Designing a minibinder against a DUF433 domain-containing protein

This site posed a problem of mixed chemistry. Methionines, leucines and a phenylalanine, spread over helices and loops, lay among acidic side chains and an arginine, so a binder had to cover greasy surface while accommodating nearby charges. The target was a DUF433 domain-containing protein. All structures and binding effects described here were computed, not measured in a laboratory.

Target sequence: MTFPRITIDPEVMGGAPCVRQSRVPVATLLAMMAEGMSVTDILTDLPFLDEEDLAEVLNFAADAVRDRAAR

Starting binder: SLKEMAEEIKKKIDERMKEVEEVAKSSLSKEEKKAAVHALLRAVAAILQEAGDYFDKASTPEEKEYSRQIDKKLLKLQDMLVELKREINQ

Predicted starting complex, target first:
């Protein structure tokens, strides 16, 4: 599976999955959503991201959970 | 200078880490701790923007090493926030 908006680069955030060439980890965005931050709140704080980035973060997380369950 | 910028970013991260520890040890209510986590996540967002600005300017190996140091601290702060959220929800 591929997630074109997710970058995994050992030189960026220790290889943690991040959104595109930003240095925003997927895990940080998931934490914001879990805390109840709206899409609007998140994009206000991180204006270089867009709604499609956030959607792909959720799809990436869903894929990771599915792989873990399949083990 | 870029070195001073990197040091300021690291200091901001260290201060947020101390705040996470203080919230975790506090007698704040569950709702107050959740509000603190919300505020800390917004602070992390601001620091992520500053770290990105630093990364865009860093060109020498030494300057890029400061970026890796910043990344390491941010990852630790994120782990501390995840753990705090777990503790709040128990």
């Amino acid at each position: 599976m591929t997630f074109p908006r997710i970058t995994i680069d050992p030189e960026v955030m220790g290889g943690a999955p991040c959104v595109r060439q930003s240095r925003v980890p997927v895990a940080t965005l998931l934490a914001m959503m879990a805390e109840g931050m709206s899409v609007t709140d998140i994009l206000t704080d991180l204006p270089f991201l867009d709604e499609e980035d956030l959607a792909e973060v959720l799809n990436f997380a869903a894929d990771a959970v599915r792989d873990r369950a399949a083990r | 200078s870029l070195k001073e910028m990197a040091e300021e970013i690291k200091k901001k991260i260290d201060e947020r880490m101390k705040e996470v520890e203080e919230v975790a040890k506090s007698s704040l209510s569950k709702e107050e701790k959740k509000a603190a986590v919300h505020a800390l996540l917004r602070a992390v967002a601001a620091i992520l923007q500053e770290a990105g600005d630093y990364f865009d300017k860093a060109s020498t190996p030494e300057e890029k090493e400061y970026s890796r140091q910043i990344d390491k601290k941010l990852l630790k702060l994120q782990d501390m926030l995840v753990e705090l959220k777990r503790e709040i929800n128990q």

The binder approached with its second and third helices. Helix 2 ran past target M32, D45 and F48, while helix 3 lay against target M13, R23 and T28. Every swap below was in the binder, and each candidate was built on and compared with the baseline, the best design up to that point.

1. S67D weakened predicted binding. On helix 3, the serine's hydrogen bond to target R23 became a salt bridge, while binder Q78 lost its packing on target T28. Binder D71 already paired with that arginine, so a second carboxylate may have added too little to pay for shedding its water.

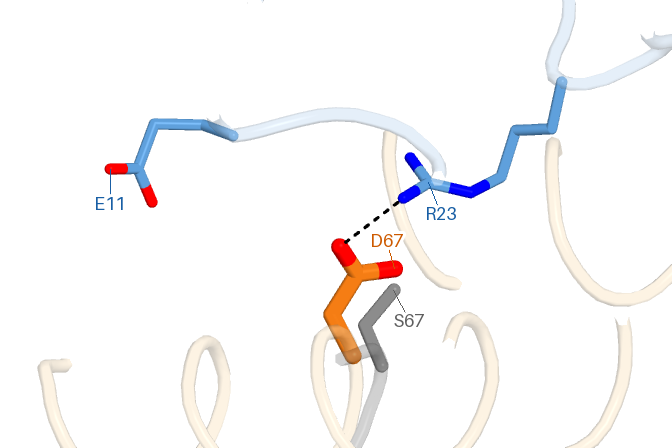
S67D beside target E11 and R23, with the old side chain gray, the new one orange and target residues blue. In every panel, a dashed line is a polar contact in that particular model; only those that persist from model to model count as bonds in the text.

2. The F55L, D71E candidate was judged worse than the baseline in predicted binding. The leucine on helix 2 still touched target R23, and the longer acid on helix 3 kept both the R23 salt bridge and the hydrogen bond to the target M13 backbone. Binder L74, however, came off M13. Either the missing ring or the extra reach could have been responsible.

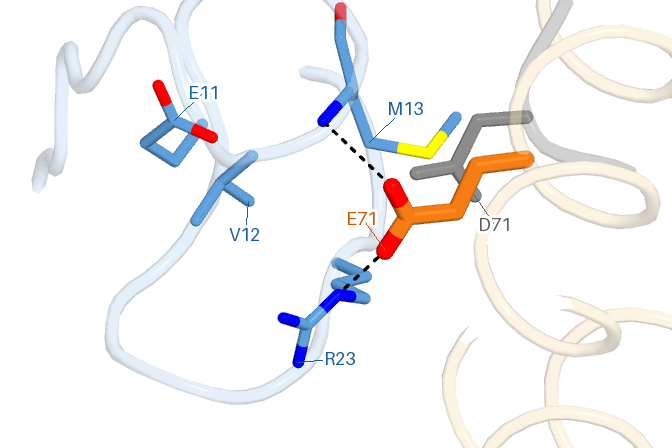
D71E with target E11, V12, M13 and R23.

3. Honestly, the V37E, L74K, Q78D mutant looked like a large step backward in the prediction. It could not be placed reliably on the target. V37 had rested against target E35, L74 against M13, and Q78 had hydrogen-bonded to T28. An acid facing an acid and new charges at packed positions were all plausible liabilities.

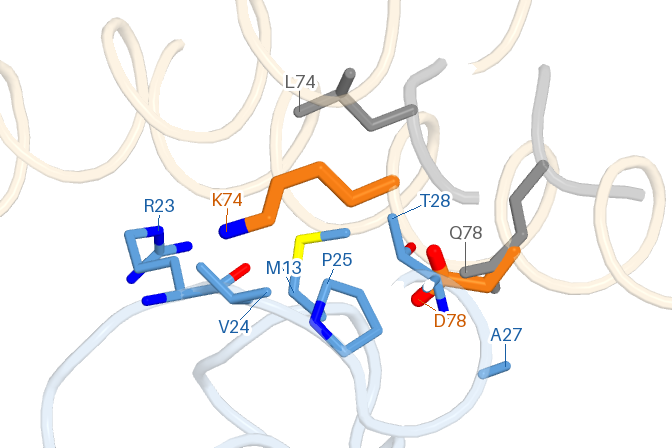
Q78D and L74K, laid onto the earlier design's pose, with target M13, R23, V24, P25, A27 and T28.

4. Making R42I, F55M and L74F together was expected to compromise binding severely. Again, no dependable pose emerged. Isoleucine could not replace the salt bridge from helix 2 to target D45, and the side chains meeting target R23 and M13 changed shape at the same time, so the cause remained unresolved.

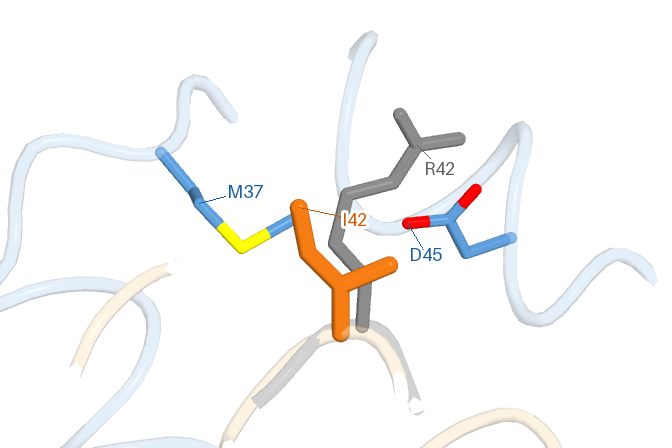
R42I with target M37 and D45.

5. L41F with F55Y strengthened predicted binding, and this candidate became the baseline. On helix 2, F41 covered target A31, M32 and E35 as the leucine had, and Y55 stayed against target R23. With these partners unchanged, I would guess that the larger side chains filled the space better, though neither swap was tested alone.

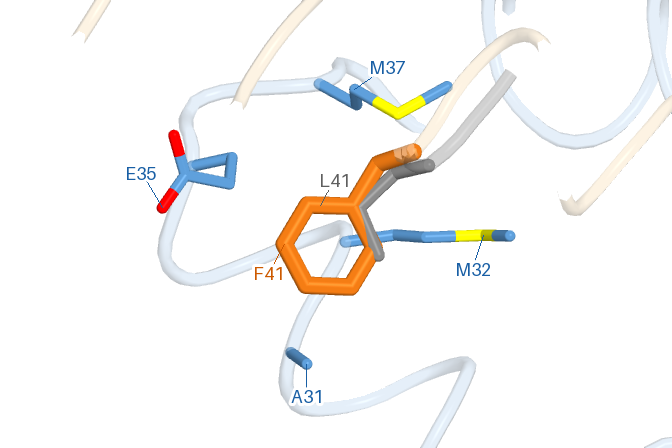
L41F with target A31, M32, E35 and M37.

6. The V82I candidate was rated about equivalent to the baseline in computed binding. Isoleucine reached from helix 3 to target A31, where valine had made no lasting contact, but binder R42 slipped off target M37. The small gain and loss may have cancelled, and the valine stayed.

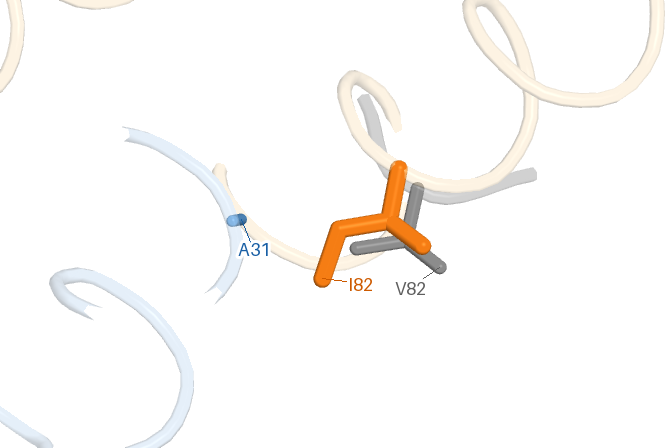
V82I beside target A31.

7. The R42F mutant looked like a step backward in the model. The ring still lay against target D45, but the salt bridge and the contact with target M37 were gone. This swap came alone, and it suggested that bulk was a poor substitute for positive charge beside that aspartate.

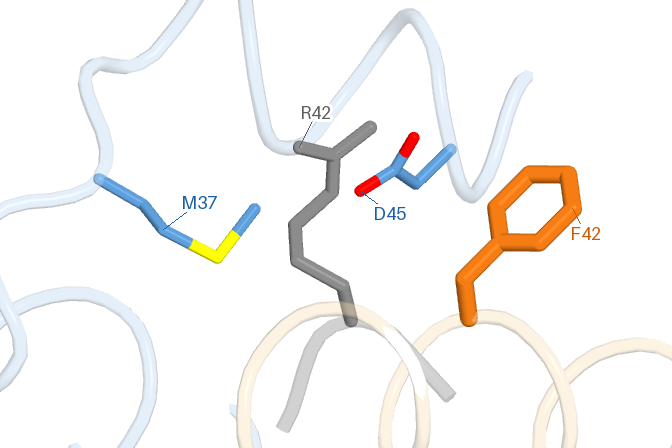
R42F with target M37 and D45.

8. L75E would probably damage binding badly, according to the prediction. The glutamate on helix 3 kept the leucine's contact with target M13 and even added a hydrogen bond to the target G14 backbone. Burying a carboxylate against a methionine likely cost far more than that bond returned.

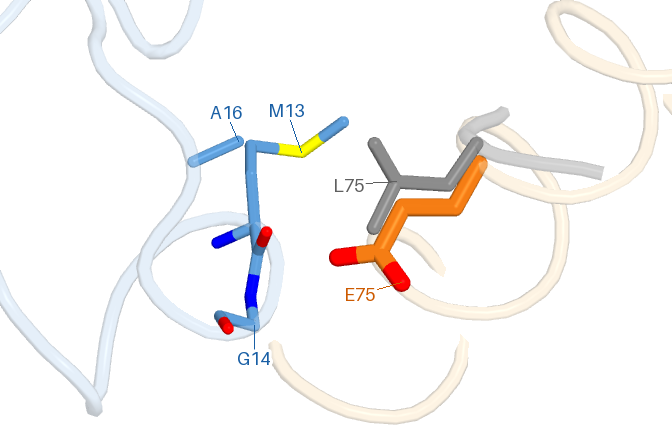
L75E with target M13, G14 and A16.

9. F41W, V82I and K85A together improved predicted binding, and all were carried forward. Tryptophan kept the phenylalanine's partners and extended to target T28 and M37. I82 reached target A31, while A85 gave up the lysine's salt bridge to target E35. Since V82I had been neutral alone, the broader ring was an attractive explanation, but it could not be separated from the other swaps.

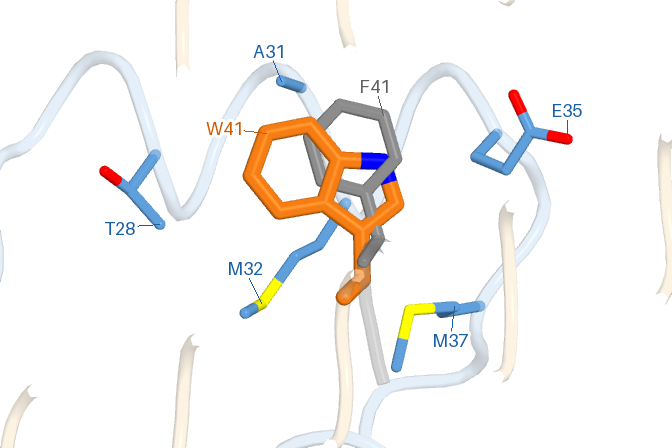
F41W with target T28, A31, M32, E35 and M37.

10. The R68E, D71L, I82E candidate was judged far worse in predicted binding. The model found no convincing placement for it. Along helix 3, these swaps reversed the charge facing target E11, removed the acid that held target R23 and the M13 backbone, and put a charge where isoleucine had met target A31. Any of them might have hurt.

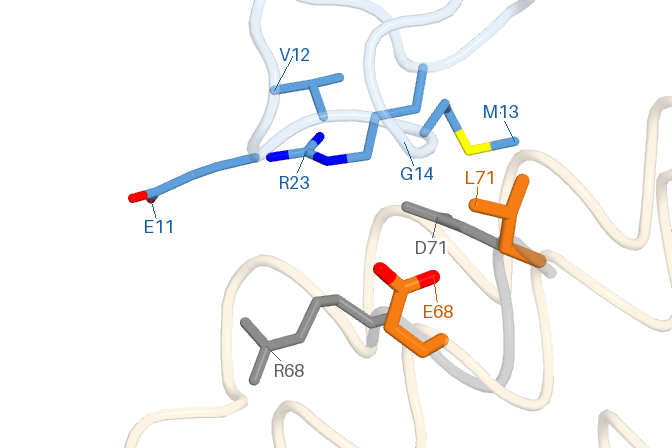
D71L and R68E with target E11, V12, M13, G14 and R23.

11. Honestly, the Q49E mutant looked like a large predicted improvement, and it became the baseline. The helix 2 glutamate still lay against target F48 but lost the glutamine's hydrogen bond to the target D45 backbone, which hardly explained a gain. Elsewhere, binder H38 now touched target D41 and hydrogen-bonded to D45, W41 left target A31 and E35, and V37 left E35 too. The benefit may have come from this reseating of the helix.

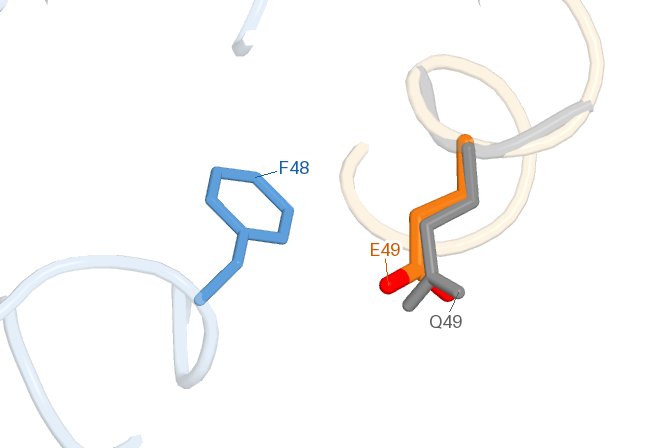
Q49E beside target F48, with the old binder laid onto the new pose.

12. Combining W41F with R68E was expected to compromise binding. The smaller ring retained target M32 and D45 and picked up M37, but lost T28. E68 no longer engaged the target, giving up the arginine's salt bridge to E11. Binder Y55 also switched its hydrogen bond from target D9 to E11. Both swaps had a plausible cost.

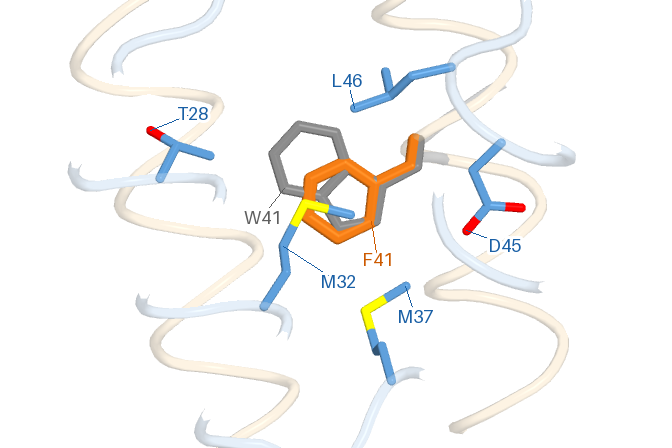
W41F with target T28, M32, M37, D45 and L46.

13. A51D sharply weakened predicted binding. The helix 2 alanine had only grazed target R23, and the aspartate formed a salt bridge with it. But the binder shifted, and H38 lost its hydrogen bond to target D45 and its packing on M37 and D41. As at position 67, an extra acid near R23 did not pay, here perhaps because it pulled the helix out of place.

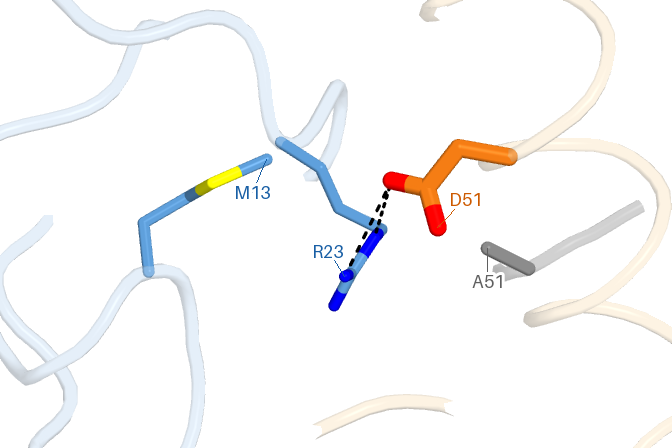
A51D with target M13 and R23.

14. The L48W, Y55R, I82M candidate was rated far worse than the baseline in computed binding. Binder W48, on helix 2, spread from target R23 onto V24, L46 and F48. However, R55 set a positive charge beside R23 and lost the tyrosine's hydrogen bond to target D9, while M82 lost target M32. Repulsion or crowding may have outweighed the added packing.

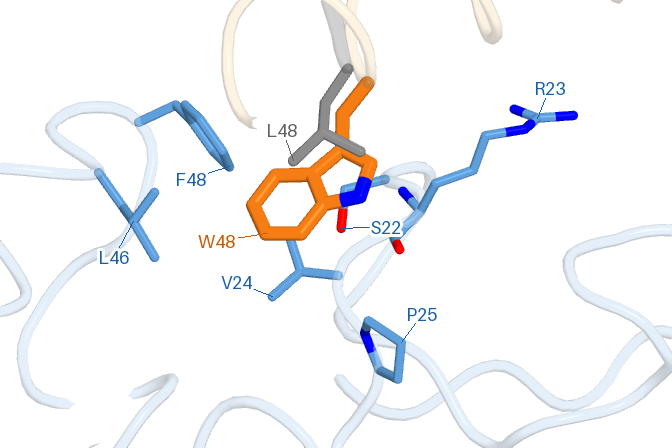
L48W with target S22, R23, V24, P25, L46 and F48.

15. The R42K, Q78S mutant looked like a major setback in the prediction. Lysine preserved the salt bridge to target D45, but serine, much shorter than glutamine, lost the hydrogen bond to the target R23 backbone. The pose moved and binder H38 left target D41 and D45. Keeping the charge at 42 was not sufficient, although the serine might have caused the loss.

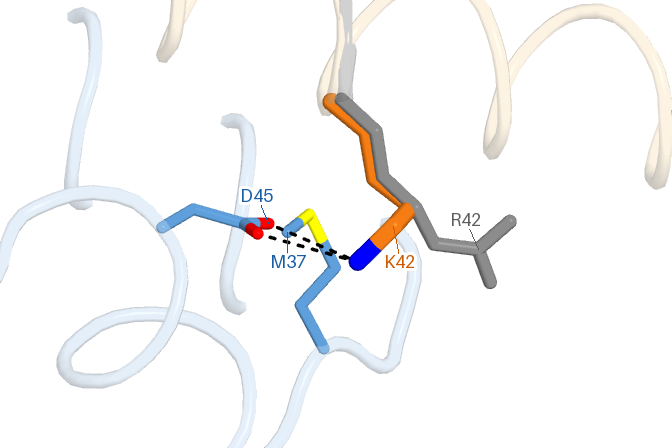
R42K with target M37 and D45, the old binder laid onto the new pose.

16. L48H, E49M and S67N together would probably compromise binding, by the model's estimate. Binder H48 traded target R23 for V24, M49 added target L46 and P47 to its F48 contact, and N67, like the serine, scarcely reached R23. The binder shifted again, taking H38 off target D41 and D45 and returning W41 to target A31 and E35. This resembled the arrangement before Q49E, consistent with the glutamate having helped to seat the helix.

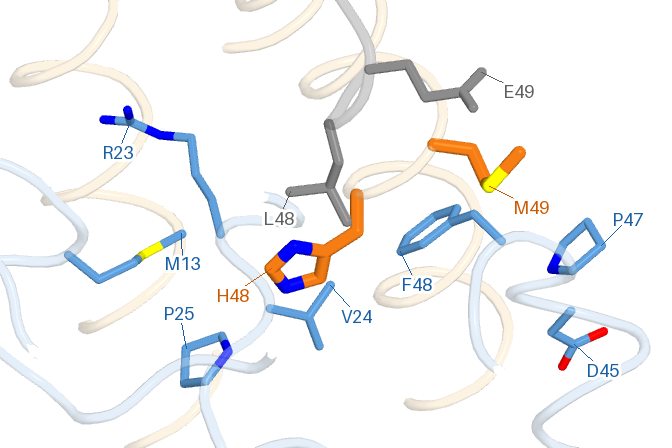
L48H and E49M with target M13, R23, V24, P25, D45, P47 and F48.

The best design was candidate 11, carrying L41W, Q49E, F55Y, V82I and K85A. Its interface was modelled with confidence, and its predicted binding was far better than that of the start.

Final binder: SLKEMAEEIKKKIDERMKEVEEVAKSSLSKEEKKAAVHALWRAVAAILEEAGDYYDKASTPEEKEYSRQIDKKLLKLQDMLIELAREINQ

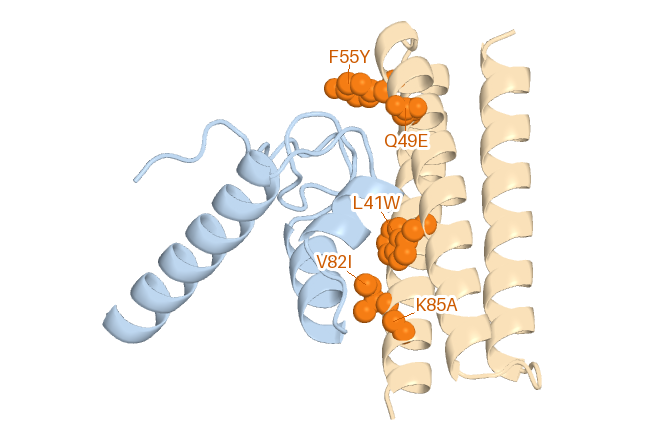
The final complex, with the target pale blue, the binder pale orange and side chains that differ from the start as orange spheres.

On helix 2, the predictions favored a large aromatic at 41 over target T28 and M32, and tyrosine at 55 against target V12 and R23 with a hydrogen bond to D9, although both arrived alongside other swaps. Single swaps supported arginine at 42 for target D45, a small neutral residue at 51, and glutamate at 49 beside target F48, which came with H38 engaging D45.

On helix 3, they favored leucine at 75 against target M13. The best design also kept L74 on that methionine, R68 paired with target E11, D71 holding target R23 and the M13 backbone, and Q78 bonded to the R23 backbone. It placed I82 on target A31 and M32, while R86 and N89 met target E35. The clearest things to avoid were a charge at 75, a hydrophobic ring in place of R42, and additional acids around target R23, even when they made new salt bridges.